Researcher: The nanobody covers a patch of helix and neighbouring strand on a CysQ family 3'(2'),5'-bisphosphate nucleotidase from Caulobacteraceae.

The target sequence is PIRVRERPADAVALVSHSISDEDALRLAARNGCTQWQGMDSSLKFCLIAEGRFDAYPRTGPTSEWDTAAGQAVLEAAGGRVLAEDGRPLAYGKPGFLNGPFSAIGA

The starting nanobody is QVQLQESGGGLVQAGGSLRLSCAASGNTFSTMVLGWYRQAPGKEREFVAAIVSSGTTEYADSVKGRFTISRDNAKNTVYLQMNSLKPEDTAVYYCASLKENYWGQGTQVTVSS

Backbone model:
Amino acid sequence: PIRVRERPADAVALVSHSISDEDALRLAARNGCTQWQGMDSSLKFCLIAEGRFDAYPRTGPTSEWDTAAGQAVLEAAGGRVLAEDGRPLAYGKPGFLNGPFSAIGA
Amino acid sequence: QVQLQESGGGLVQAGGSLRLSCAASGNTFSTMVLGWYRQAPGKEREFVAAIVSSGTTEYADSVKGRFTISRDNAKNTVYLQMNSLKPEDTAVYYCASLKENYWGQGTQVTVSS
Repeated sequence: PIRVRERPADAVALVSHSISDEDALRLAARNGCTQWQGMDSSLKFCLIAEGRFDAYPRTGPTSEWDTAAGQAVLEAAGGRVLAEDGRPLAYGKPGFLNGPFSAIGA
Repeated sequence: QVQLQESGGGLVQAGGSLRLSCAASGNTFSTMVLGWYRQAPGKEREFVAAIVSSGTTEYADSVKGRFTISRDNAKNTVYLQMNSLKPEDTAVYYCASLKENYWGQGTQVTVSS
């Protein structure tokens, strides 16, 4: 079975490949990460679930169908997906739109 | 490939100041995001400060107002000015390139009471 990893001291956030250095630094810092790696793959949830990376902060809009399967995989592996208010990302929202979220491993 | 070399560590009294330097080899310094991390014995390495190529900075809450990160692109060097030092600032301080995941060897800072 796949599992999230114990968070290392040099935790790594997955961010958009095209993100600015300023935004990447802020997102990584907000998520307790000291590094980031640009990636545009839909596999970000799975990479955290496999214990290869530590956080996936997202500020841009997504639909609930973009996140539901990945969230299920990550949560089964011991991770969480949190809205800005720190609560689990909810489903059934108006328009089925997500606000910002952070997908995290341990 | 980049090499990072810290200097400027040492022993200092509480309330004192110290300036760390990190020299980077190679010709990509001006595009790098550089930062400082620290690790006290028996504790996890923690973020201290970082500076992007545009000059925007980020600091850990525990050092805001006391530490200042800066860069000198002509010298390929990043600095950490540490003021109002406390015993809890005692640690090995590491310079890192955040996008490239290069780390220096570290420099010891010891703050005596």

Modeller: Every structure and outcome here is a prediction, with no binding measurements behind it. Numbering runs sequentially along each chain, not by an antibody scheme. Each variant is compared with the best design so far, the reference.

Researcher: What does V33F+S53A+L98Y+N101T do? On the target, binder Val33 touches Asp21 and Trp36, Ser53 grazes Asp21, Leu98 meets Trp36, and Asn101 hydrogen-bonds to Gln35.

Modeller: The modelled interface improves, making this the reference. Phe33 adds target Leu25, Tyr98 adds Leu25, Ala29 and Thr34, and Thr101 hydrogen-bonds to Thr34 and Gln35. Ala53 makes no lasting contact. Binder Lys99 gains backbone hydrogen bonds to the strand. Broader packing and strand pairing probably help, though no mutation is isolated.

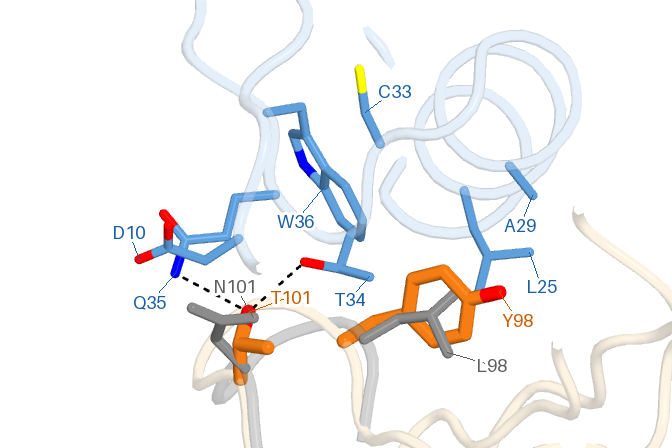
L98Y+N101T near target Leu25, Thr34 and Gln35, with old side chains overlaid in gray, new ones orange and target residues blue. Throughout, dashed lines are the polar contacts of just the one model drawn; some don't hold up in repeat predictions, and the text doesn't count them.

Researcher: And V52I+Y98V+K99H+T101Y? Val52 touches target Glu22 and Leu25, while the other three, in CDR3, line the strand.

Modeller: This is expected to be a much weaker binder, with no reliable placement. Disturbing three strand contacts together may be responsible.

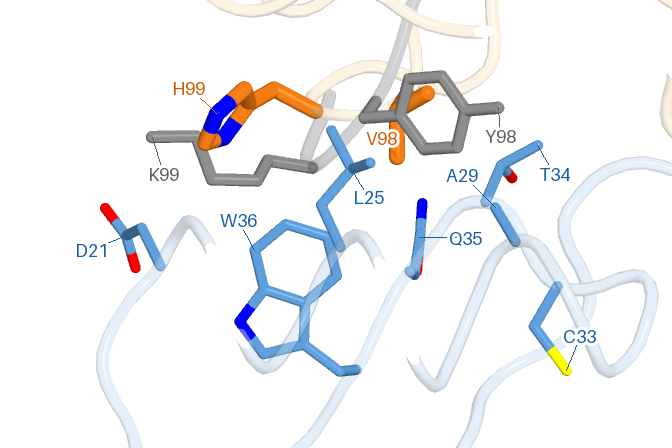
Y98V+K99H overlaid on the reference near target Thr34, Gln35 and Trp36.

Researcher: What about K99W alone? Lys99 forms a salt bridge with target Asp21 and lies against Trp36.

Modeller: It is expected to reduce affinity sharply. No dependable pose emerges; the rigid, uncharged indole probably cannot replace a flexible cation.

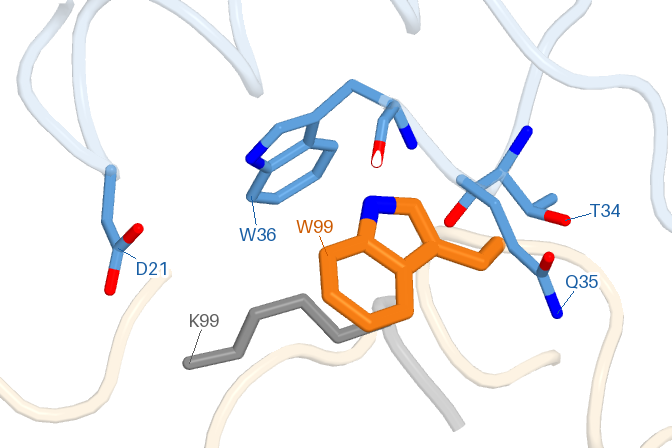
K99W overlaid on the reference near target Asp21 and Trp36.

Researcher: T101H replaces the threonine touching target Asp10 and bonding to Thr34 and Gln35. What follows?

Modeller: The modelled interface deteriorates badly, leaving the placement uncertain. A ring may be too bulky where a small hydroxyl group fits.

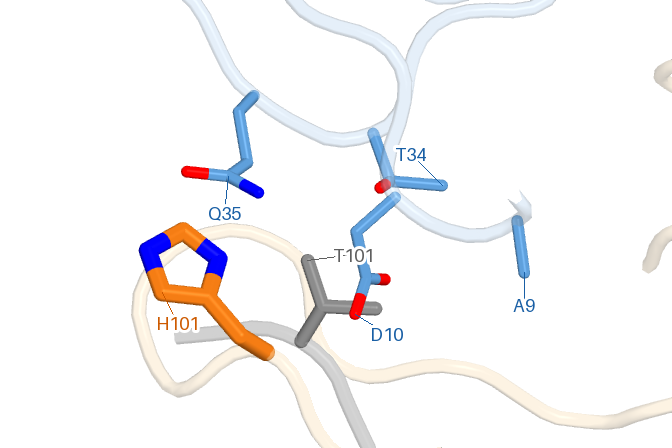
T101H near target Asp10, Thr34 and Gln35.

Researcher: How about E58D in CDR2? Glu58 now forms salt bridges with target Arg26 and Arg30.

Modeller: It is expected to enhance affinity and is kept. Asp58 has the same partners, so the contacts don't explain the gain.

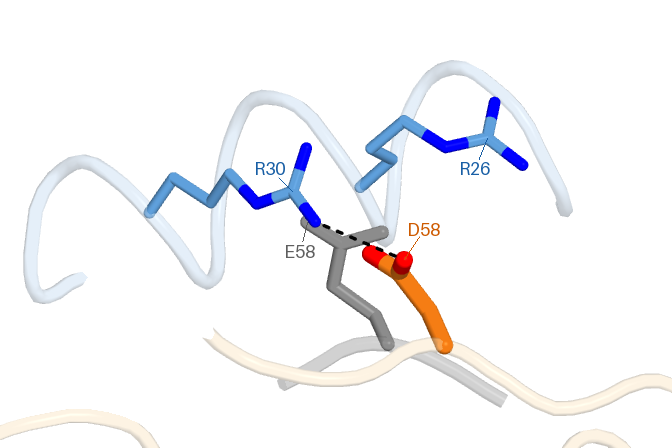
E58D beside target Arg26 and Arg30.

Researcher: And S97Y+Y98D? Ser97 only brushes target Thr34, while Tyr98 spans helix and strand.

Modeller: Predicted affinity falls steeply, and no convincing pose remains. A carboxylate beside nonpolar target Leu25 and Ala29 could be costly, as could bulk at binder position 97.

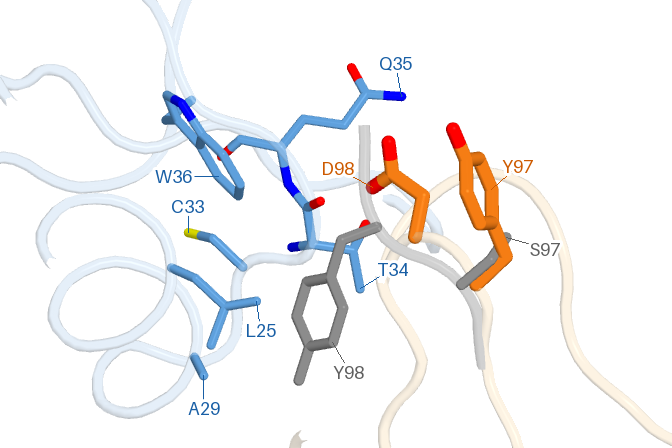
S97Y+Y98D overlaid on the reference near target Leu25, Ala29 and Thr34.

Researcher: What of A50Y+K99R? Ala50 touches target Leu25, and Lys99 holds the strand and meets Trp36.

Modeller: This is expected to be a stronger binder and becomes the reference. Tyr50 covers target Leu25, Arg26 and Ala29, while Arg99 keeps lysine's contacts. Wider helix coverage is a plausible reason, but the mutations' contributions aren't separated.

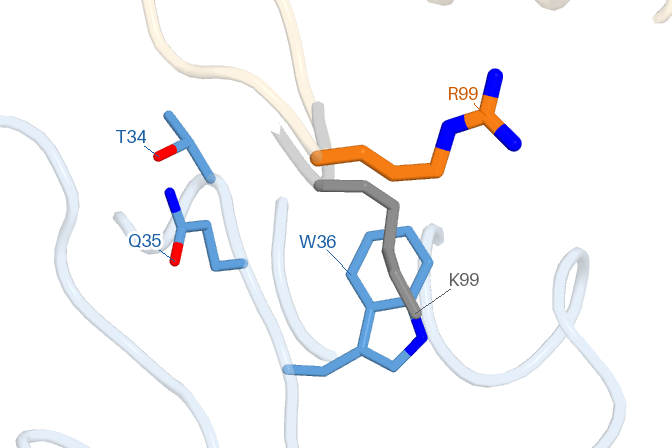
K99R beside target Thr34, Gln35 and Trp36.

Researcher: D58E restores glutamate where Asp58 pairs with target Arg30. How does it fare?

Modeller: The modelled interface deteriorates severely, with no trustworthy pose. Charge is unchanged, so side-chain length seems to matter.

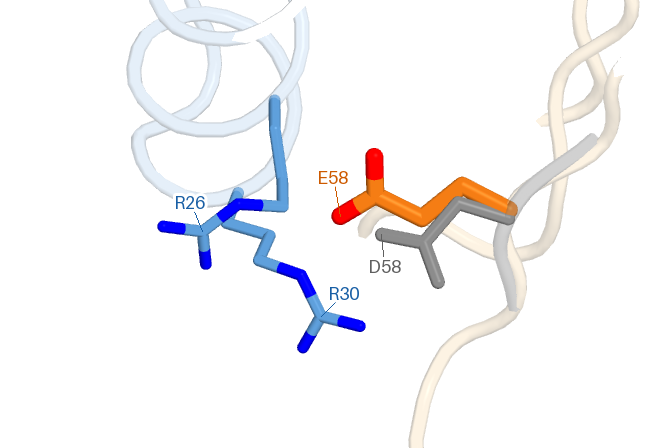
D58E overlaid on the reference near target Arg26 and Arg30.

Researcher: And Y98L+R99K? Tyr98 touches target Leu25, Ala29 and Thr34; Arg99 bonds to the strand and rests on Trp36.

Modeller: The pair is expected to reduce affinity greatly. Leu98 loses target Ala29, and Lys99 loses the Gln35 bond but gains a salt bridge to Asp21. These mixed changes hardly explain so large a drop.

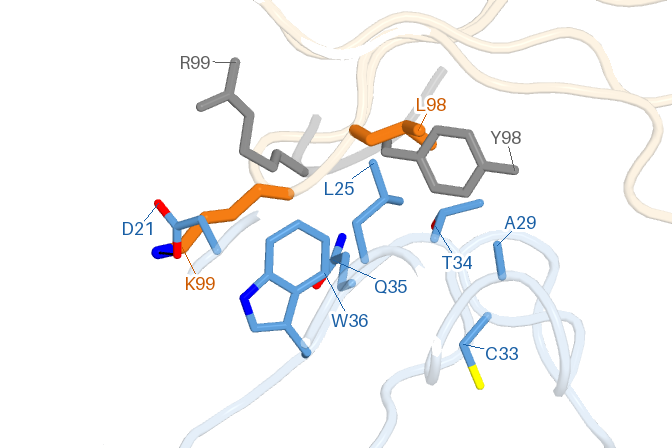
Y98L+R99K near target Asp21, Leu25, Ala29 and Trp36.

Researcher: What about M32L in CDR1? Met32 has no persistent target contact.

Modeller: Predicted affinity is essentially unchanged, and the reference stays. Leucine also finds no steady partner, which probably explains it.

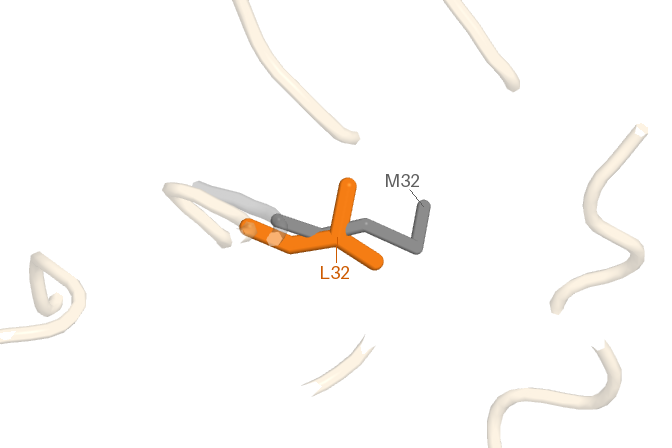
M32L, with no target residue close enough to draw.

Researcher: R99H+T101S changes two residues that hydrogen-bond to target Thr34 and Gln35. What happens?

Modeller: A much weaker binder is expected. His99 retains arginine's contacts, while Ser101 keeps the Thr34 bond but loses the one to Gln35. Threonine's methyl may help orient its hydroxyl, though histidine could share the blame.

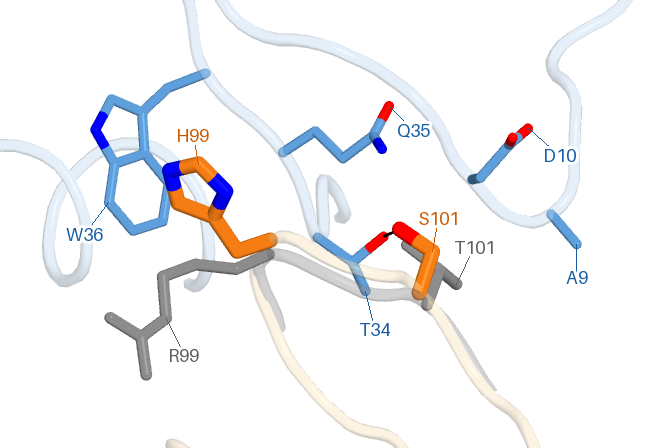
R99H+T101S near target Asp10, Thr34, Gln35 and Trp36.

Researcher: And Y50A+T101N? Tyr50 covers the target helix, and Thr101 bonds to the strand.

Modeller: Restoring these starting residues is expected to reduce affinity markedly. The binder has no settled pose, perhaps because both contact regions suffer together.

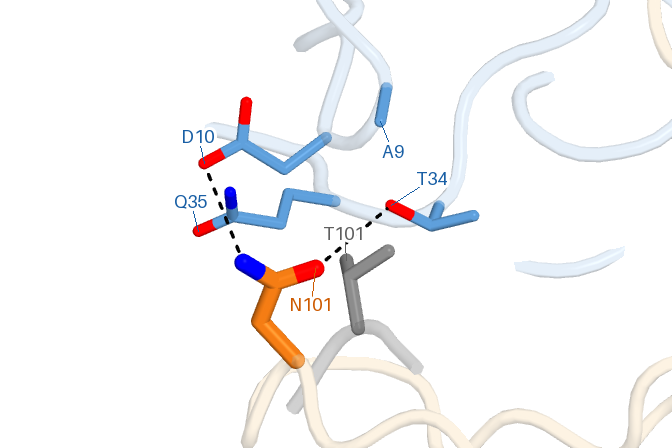
T101N near target Asp10, Thr34 and Gln35.

Researcher: What does D58Y do to the design, given Asp58's salt bridge with target Arg30?

Modeller: The modelled interface deteriorates greatly, and placement is unreliable. A large neutral ring probably suits this arginine patch less than a short acid.

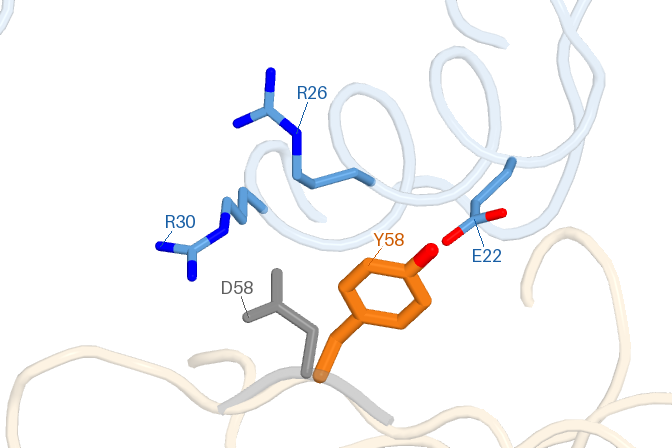
D58Y overlaid on the reference near target Glu22, Arg26 and Arg30.

Researcher: How about F33I+Y98L? Both old rings touch target Leu25, and Tyr98 also reaches Ala29 and Thr34.

Modeller: The pair is expected to enhance affinity and is carried forward. Both new residues touch target Leu25, and Leu98 keeps Thr34. Binder Tyr37 gains a bond to target Cys33's backbone, while Arg99 loses its Gln35 bond. Since Y98L fares poorly alongside R99K, its value probably depends on its neighbours.

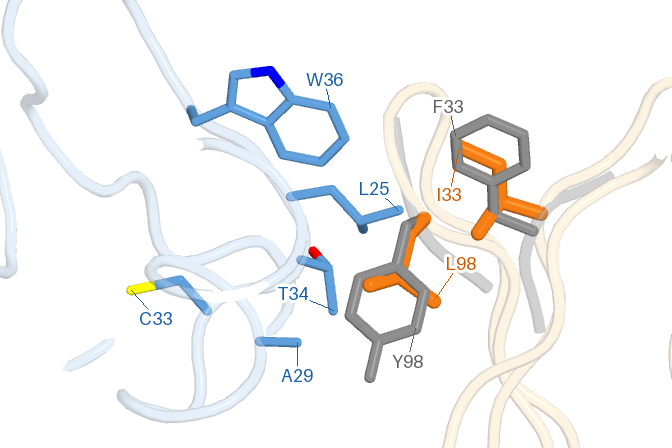
F33I+Y98L near target Leu25, Ala29 and Thr34.

Researcher: And R99K alone? Arg99 now pairs with target Asp21, bonds to Thr34's backbone and touches Trp36.

Modeller: The modelled interface holds level, so Arg99 stays. Lysine makes the same contacts. This variant differs from the earlier Y98L+R99K design only at binder position 33, so predictions favor isoleucine over phenylalanine in that setting.

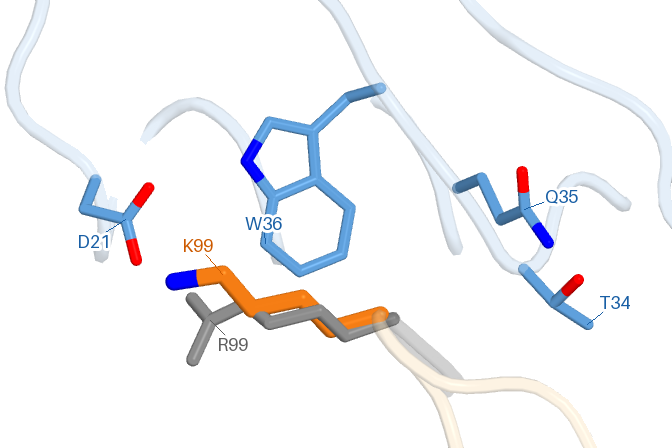
R99K near target Asp21, Thr34 and Trp36.

Researcher: What about Y50D? Tyr50 lies across target Leu25, Arg26 and Ala29.

Modeller: It is expected to be a far weaker binder, without a credible pose. Aspartate probably sacrifices packing and puts charge against a partly nonpolar surface.

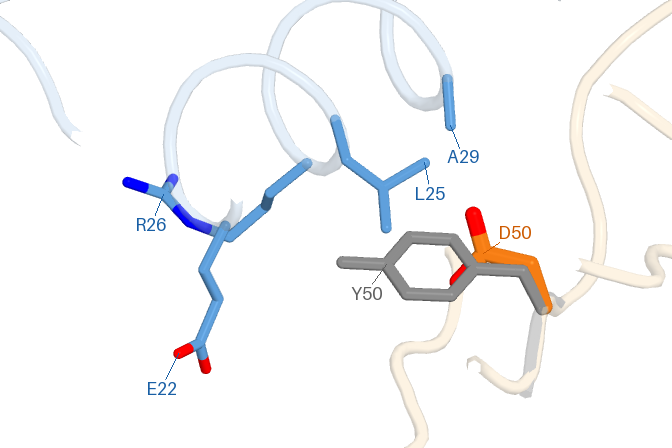
Y50D overlaid on the reference near target Leu25, Arg26 and Ala29.

Researcher: Which design comes out best overall?

Modeller: The one carrying V33I+A50Y+S53A+E58D+K99R+N101T, which is expected to be a much stronger binder than the start.

Its sequence is QVQLQESGGGLVQAGGSLRLSCAASGNTFSTMILGWYRQAPGKEREFVAYIVASGTTDYADSVKGRFTISRDNAKNTVYLQMNSLKPEDTAVYYCASLRETYWGQGTQVTVSS

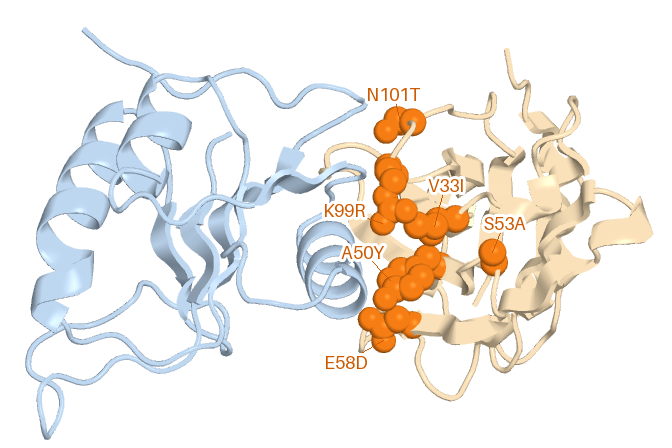
The whole final complex, with the target pale blue, the binder pale orange and side chains differing from the start as orange spheres.

Researcher: So what does this target want from a binder?

Modeller: The predictions favor nonpolar cover around target Leu25, from binder Tyr50 with the aliphatic pair Ile33 and Leu98. They favor a short acid at binder position 58 facing target Arg30. Along the strand, they prefer arginine or lysine at 99, reaching target Asp21 and Trp36 while its backbone pairs with Thr34, and threonine at 101, bonding to Thr34 and Gln35. Binder framework residues, including Tyr37, Phe47, Asp61 and Trp103, complete the modelled interface.

They disfavor aspartate at 50, glutamate or tyrosine at 58, tryptophan at 99 and histidine at 101. Positions 33 and 98 share target Leu25 and are probably best chosen together.